Biochemist: A histidine on a loop of the target lies where all three of this nanobody's CDR loops meet. The target is UPF0235 protein HXX20_03165 from unclassified Chloroflexota, possibly just one domain of it.

Its sequence is: MMNEDVIQADSGGVTLKVRVAPRSAKNGVAGLVEGALKITLTAPPVDGAANEALIETLAKLCRLRKSDITILSGHTARQKRVRLAGANLEKVKKALGLN

The starting nanobody is: QVQLVESGGGLVQAGGSLRLSCAASGITSSIDALGWYRQAPGKERELVAGIVLRDGKTYYADSVKGRFTISRDNAKNTVYLQMNSLKPEDTAVYYCAAEEDSDEFVQYWGQGTQVTVSS

With each chain numbered sequentially, rather than by an antibody scheme, how do the two fit together?

Structural biologist: The structures are computed, and every verdict on binding is a prediction drawn from a modelled interface, with nothing measured. That histidine is target His75, contacted by binder Asp32 in CDR1, Arg54 in CDR2 and Asp101 in CDR3. On neighbouring strands, binder Tyr59 rests against target Leu72, binder Glu99 forms a salt bridge with target Arg81, and binder Phe105 lies across several long side chains. Each round is compared with the parent, meaning the best design so far.

Biochemist: What does S102R, in CDR3, do?

Structural biologist: Predicted binding is far weaker. Binder Ser102 only grazes target Gly74, Ala77 and Gln79, yet with arginine the nanobody cannot be placed reliably. A long, positive side chain may be hard to accommodate beside this loop.

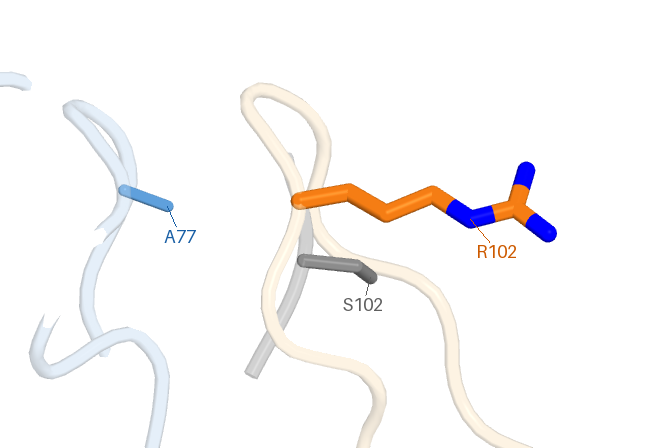
S102R near target Ala77, with the old side chain gray, the new one orange and target residues blue, as in all the close-ups. Throughout, dashed lines are the polar contacts of just the one model drawn; some don't hold up in repeat predictions, and the text doesn't count them.

Biochemist: And A33S, in CDR1?

Structural biologist: It is expected to help, and it becomes the parent. Binder Ala33 hardly reaches target Leu72, whereas serine hydrogen-bonds to that residue's backbone. The hydroxyl probably gives a polar group on the strand a partner while adding little bulk.

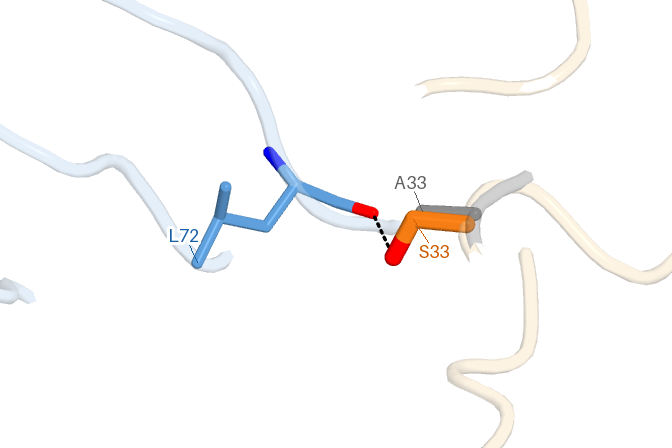
A33S beside target Leu72.

Biochemist: How does Y59L fare in CDR2?

Structural biologist: Predicted affinity is much higher, so the parent now carries A33S+Y59L. Binder Tyr59 lies against target Thr70 and Leu72 in the previous parent. Leucine keeps the Thr70 contact, and binder Ser33 now settles against Leu72. A more compact nonpolar side chain may let the nanobody sit better on this strand.

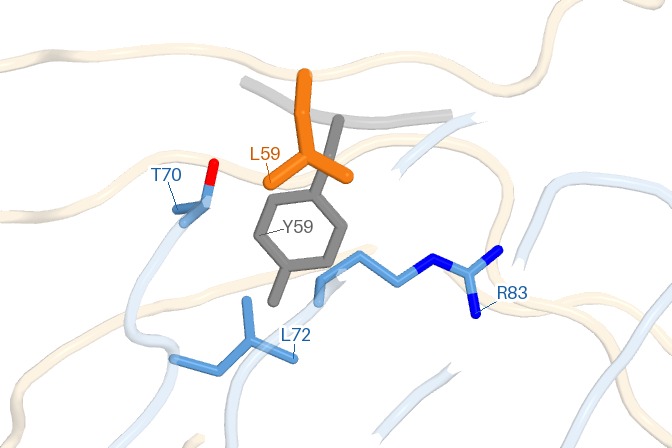
Y59L with target Thr70, Leu72 and Arg83.

Biochemist: What happens with S33A, now that leucine is in place?

Structural biologist: It scores below the parent, so serine stays. Alanine gives up both the backbone hydrogen bond and the close contact with target Leu72. Binder Glu99 gains a contact with target Ser73, apparently too little to compensate. The hydroxyl thus seems useful with either tyrosine or leucine at binder position 59.

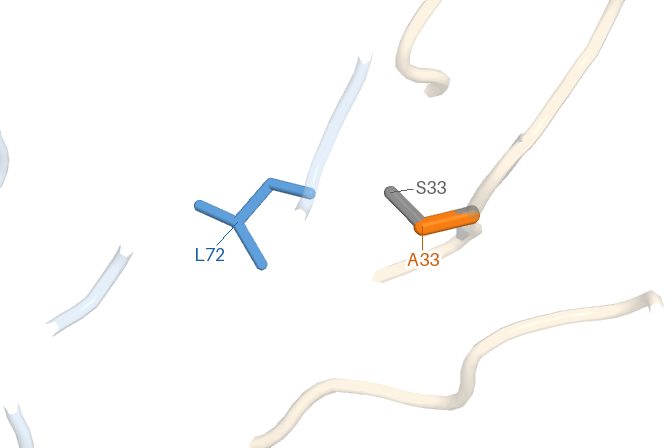
S33A next to target Leu72.

Biochemist: Back in CDR3, what about F105H?

Structural biologist: The nanobody is much less likely to bind, by the model. Binder Phe105 nestles against target Lys17, Gln79, Lys80 and Arg81. Histidine keeps those neighbours and adds a hydrogen bond to target Ser73, while binder Lys57 loses its bond to target Thr70. The long target side chains have hydrocarbon stems beneath their polar tips, which may suit a phenyl ring better than a smaller, polar imidazole.

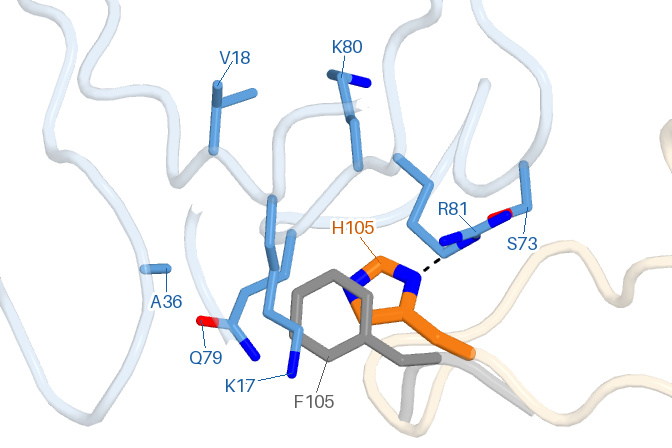
F105H among target Lys17, Ser73, Gln79, Lys80 and Arg81.

Biochemist: And D103N, in the same loop?

Structural biologist: Predicted binding is essentially unchanged, and the parent keeps aspartate. Either binder side chain hydrogen-bonds to the backbone of target Arg78 and Gln79, and the binder's own backbone bond to Gln79 persists. Asparagine is nearly the same shape but neutral, so the charge appears dispensable.

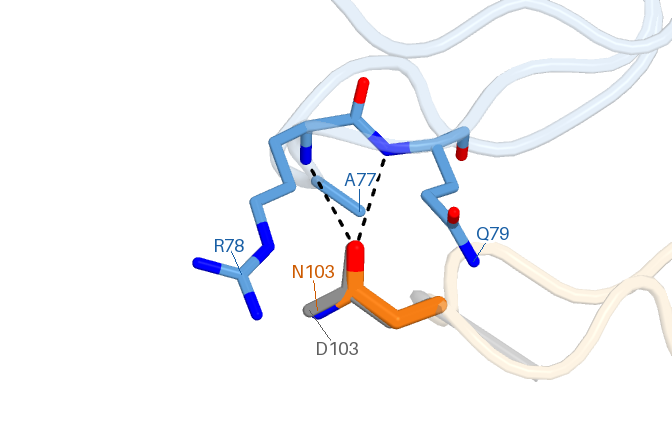
D103N alongside target Ala77, Arg78 and Gln79.

Biochemist: What does the equivalent mutation D101N give?

Structural biologist: It scores level with the parent and is not carried forward. Like binder Asp101, asparagine bonds to the backbone of target His75 and Thr76 and to the Thr76 side chain. It stays against target Gly74 but fits less closely against His75 and Thr76, while binder Glu99 picks up target Ser73. The hydrogen bonds seem to matter more than the charge.

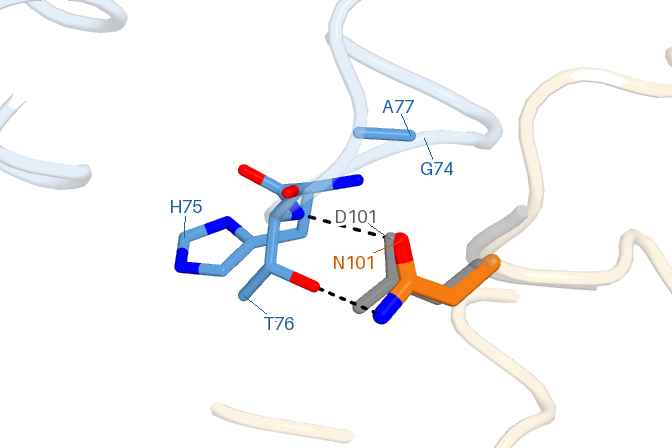
D101N at the target loop from Gly74 to Ala77.

Biochemist: How about D32E, in CDR1?

Structural biologist: Predicted affinity is far lower. Binder Asp32 touches target Ser73 and His75, and hydrogen-bonds to the backbone of Gly74 and His75 and to the histidine ring. Glutamate retains the bonds but loses the Ser73 contact, and binder Asp101 no longer presses against His75. The extra methylene may loosen the fit around this loop despite the identical charge.

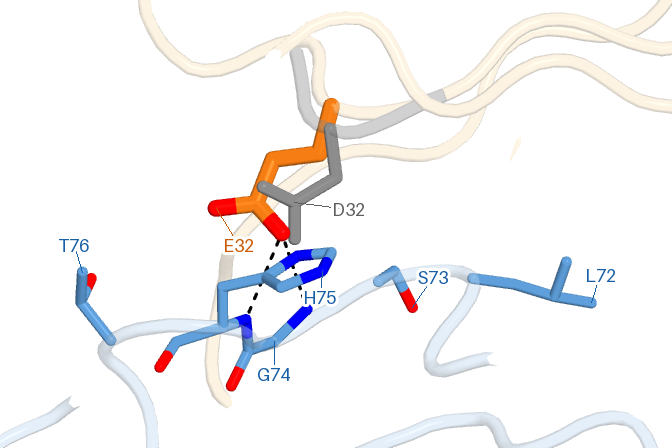
D32E with the target stretch from Leu72 to Thr76.

Biochemist: And next door, S33T?

Structural biologist: There is no real shift in predicted affinity, so serine remains. Threonine reproduces both its backbone hydrogen bond and its close contact with target Leu72. The added methyl seems to be tolerated without contributing much.

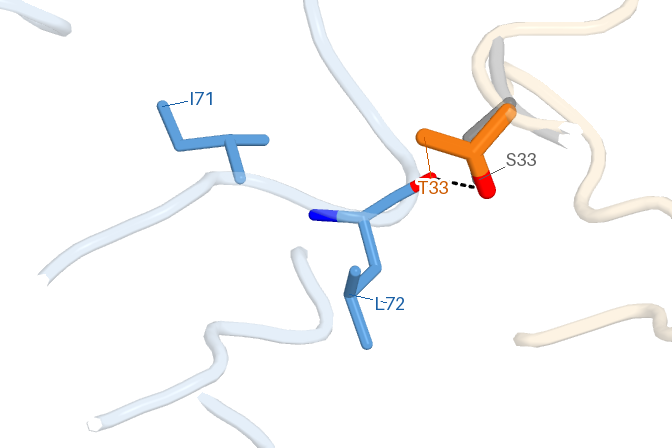
S33T beside target Ile71 and Leu72.

Biochemist: What comes of the round with D101L?

Structural biologist: That is expected to hurt badly. The model finds no trustworthy arrangement for the complex, so the new contacts are unknown. Leucine's side chain cannot make the hydrogen bonds that binder Asp101 offers target His75 and Thr76, which is a plausible cause.

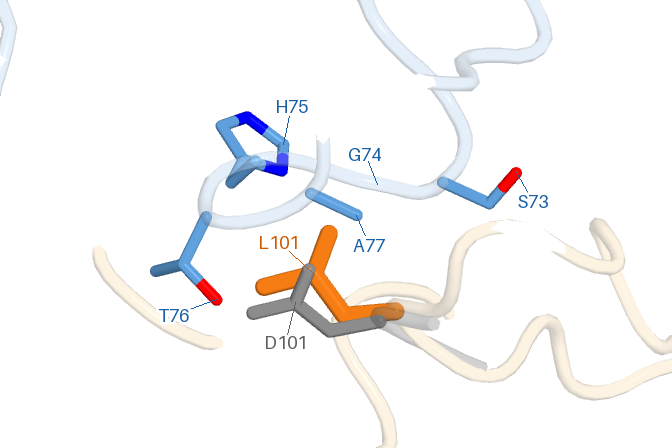
D101L laid onto the parent's pose, by target Ser73 through Ala77.

Biochemist: What about L59S?

Structural biologist: It scores far below the parent. Binder Leu59 sits against target Thr70, while serine only skims Thr70, Arg83 and Ala85. Shrinking the side chain is therefore not enough to explain leucine's advantage over tyrosine; some nonpolar bulk probably has to remain.

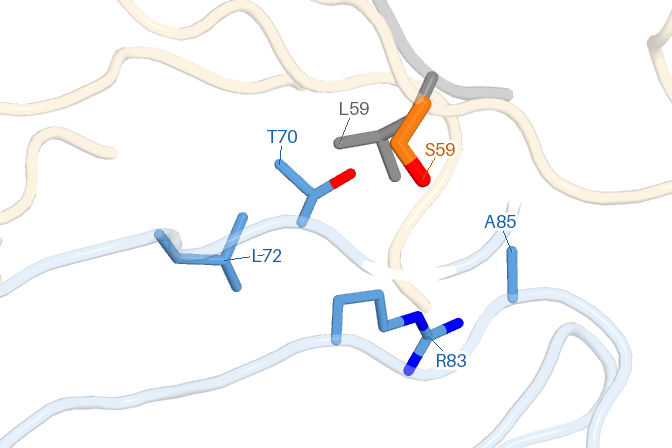
L59S with target Thr70, Leu72, Arg83 and Ala85.

Biochemist: How does D32S compare?

Structural biologist: Predicted binding is weaker. Serine bonds to the backbone of target Leu72 in place of aspartate's bonds to Gly74 and His75. Binder Asp101 changes too, gaining a bond to the Gly74 backbone but losing its hold on target Thr76. This suggests that Asp32 helps keep the target loop aligned with CDR3.

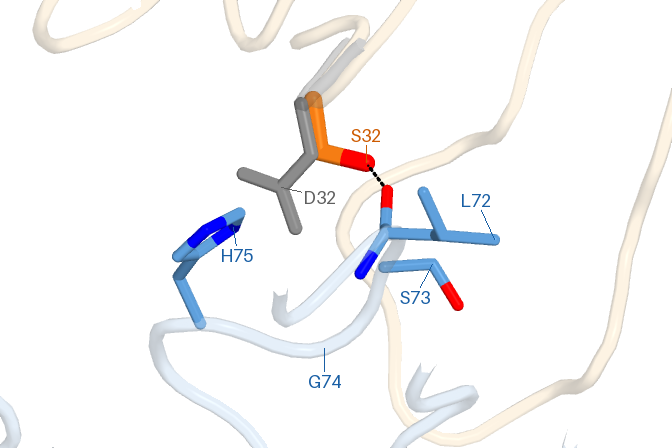
D32S near target Leu72, Ser73, Gly74 and His75.

Biochemist: And D101S?

Structural biologist: By the model, this variant is far less likely to bind. Serine bonds to the backbone of target Gly74, replacing aspartate's network with His75 and Thr76, and binder Asp103 loses its bond to the target Arg78 backbone. Serine is polar, but probably too short to bridge the loop as aspartate and asparagine do.

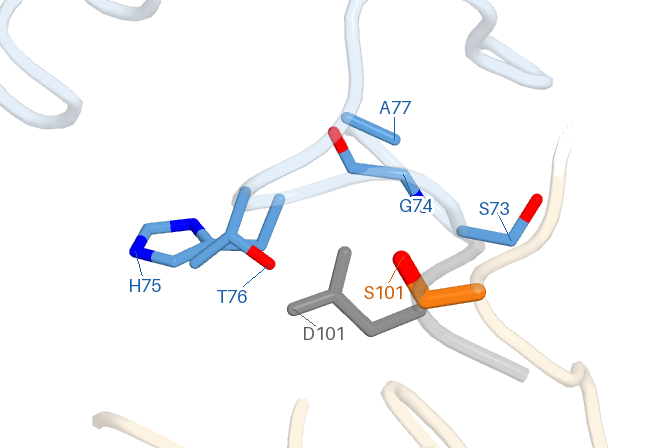
D101S at the target segment from Ser73 to Ala77.

Biochemist: Where does D32V land?

Structural biologist: It scores well below the parent, a large drop, and its position on the target is too uncertain to read contacts from. Valine is branched and nonpolar, so it presumably leaves target Gly74 and His75 without the hydrogen-bond partner they have in binder Asp32.

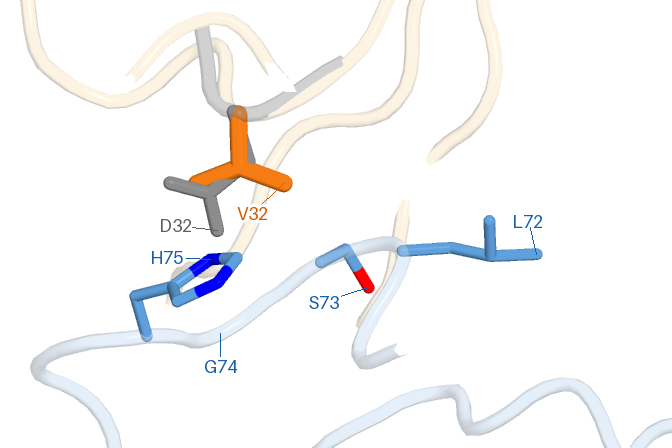
D32V superimposed on the parent's pose, with target Leu72 through His75.

Biochemist: What is the effect of S102L?

Structural biologist: Predicted affinity is lower. Serine and leucine alike make only glancing contact with target Gly74, Ala77 and Gln79, so the contacts do not explain the loss. A larger side chain might disturb the shape of CDR3 between binder Asp101 and Asp103.

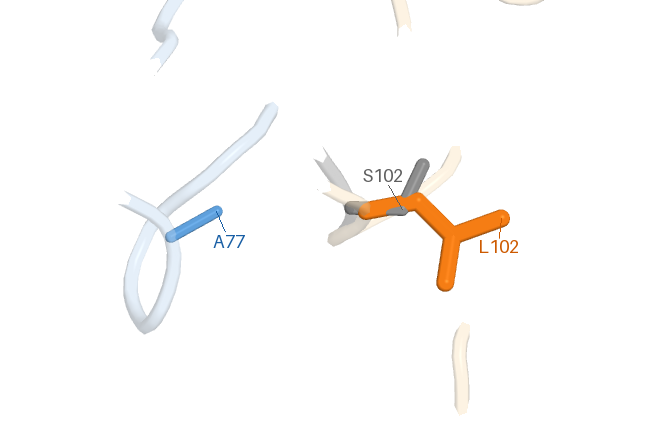
S102L near target Ala77.

Biochemist: In CDR2, what does R54D do?

Structural biologist: It makes predicted binding much weaker. Binder Arg54 leans on target His75, which aspartate scarcely reaches. A new contact between binder Glu99 and target Ser73 does not make up for it. Lost coverage of the ring may be responsible, as may another negative charge near binder Asp32 and Asp101.

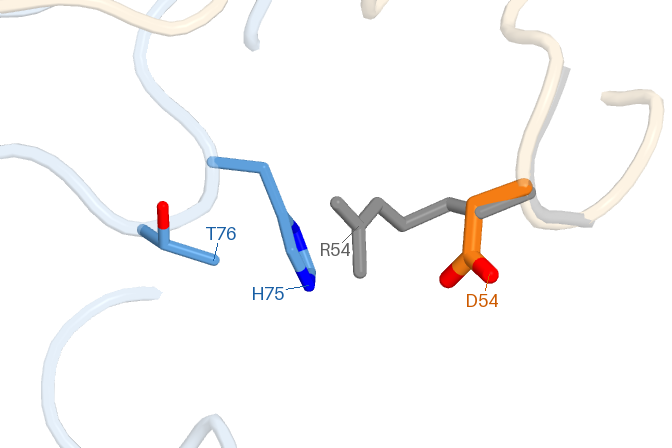
R54D with target His75 and Thr76.

Biochemist: And R54H?

Structural biologist: The model rates it about as likely to bind as the parent, which keeps arginine. The binder's new histidine also rests against target His75. Both side chains have flat ends, and histidine is usually neutral, so covering the ring may count for more than a positive charge.

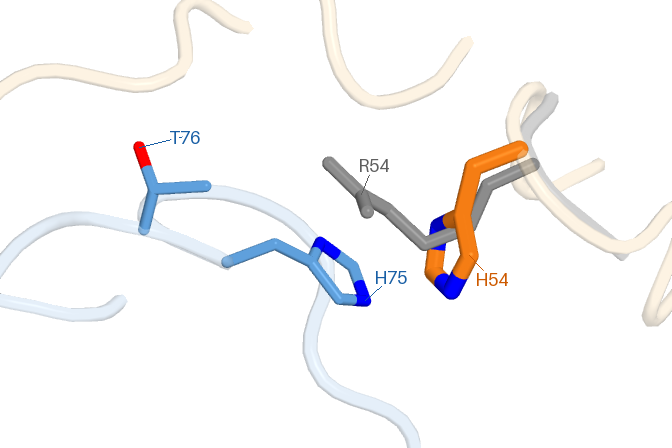
R54H beside target His75 and Thr76.

Biochemist: How does the round with L59K go?

Structural biologist: The mutation is expected to hurt greatly, and no dependable placement emerges. Lysine would bring a flexible chain with a charged tip to where binder Leu59 meets target Thr70. Burying that charge, or bringing it near target Arg83, could be costly.

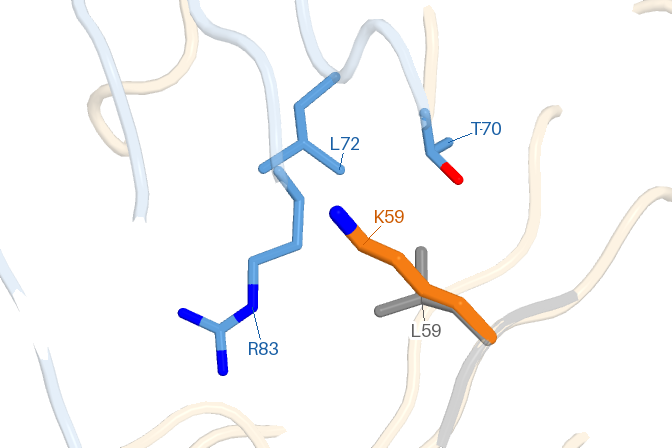
L59K overlaid on the parent's pose, with target Thr70, Leu72 and Arg83.

Biochemist: What about S102G?

Structural biologist: Predicted binding holds roughly steady, and serine is retained. Glycine brushes the same target residues, Gly74, Ala77 and Gln79. Binder Asp101 gains a bond to the Gly74 backbone but loses close contact with target His75, while binder Asp103 draws up against Gln79. Given the arginine and leucine results, small size seems to be what this position needs.

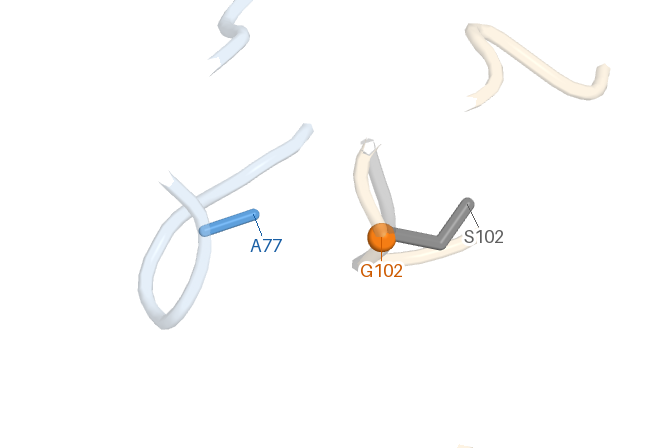
S102G next to target Ala77.

Biochemist: Which design comes out best overall?

Structural biologist: The one carrying A33S+Y59L. Its predicted binding is far stronger than that of the starting nanobody, and its interface is modelled with confidence.

Its sequence is: QVQLVESGGGLVQAGGSLRLSCAASGITSSIDSLGWYRQAPGKERELVAGIVLRDGKTLYADSVKGRFTISRDNAKNTVYLQMNSLKPEDTAVYYCAAEEDSDEFVQYWGQGTQVTVSS

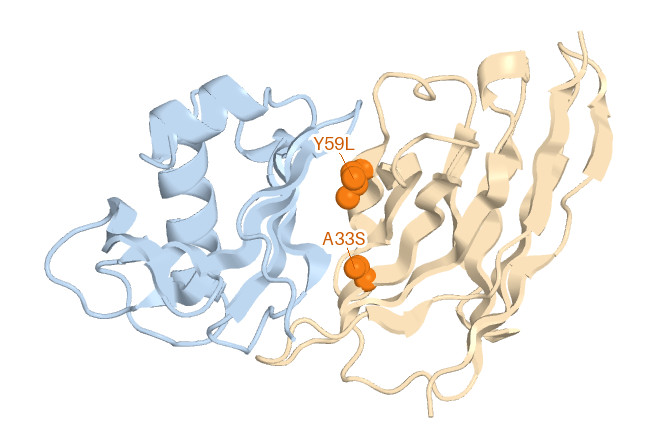
The whole final complex, with the target pale blue, the binder pale orange and the side chains changed by A33S+Y59L as orange spheres.

Biochemist: So what does this target want from a binder?

Structural biologist: The predictions favor precisely sized hydrogen-bond partners for the target loop around His75: aspartate at binder position 32, and aspartate or asparagine at 101 and 103. They also favor a small residue at 102, and arginine or histidine at 54 to lie against the target's histidine ring.

Along the target's strands, they favor serine or threonine at binder position 33 for the Leu72 backbone, leucine at 59 against Thr70, and phenylalanine at 105 over Lys17 and Gln79 to Arg81. Binder Lys57, Glu99 and the framework residues Glu46 and Leu47 also make contacts, though no mutation tests them.

The changes to avoid, by the model, are longer, shorter or nonpolar replacements at binder position 32, serine or leucine at 101, bulk at 102, aspartate at 54 and histidine at 105. At 59, the large aromatic tyrosine, the tiny serine and the charged lysine all score far below the compact, nonpolar leucine.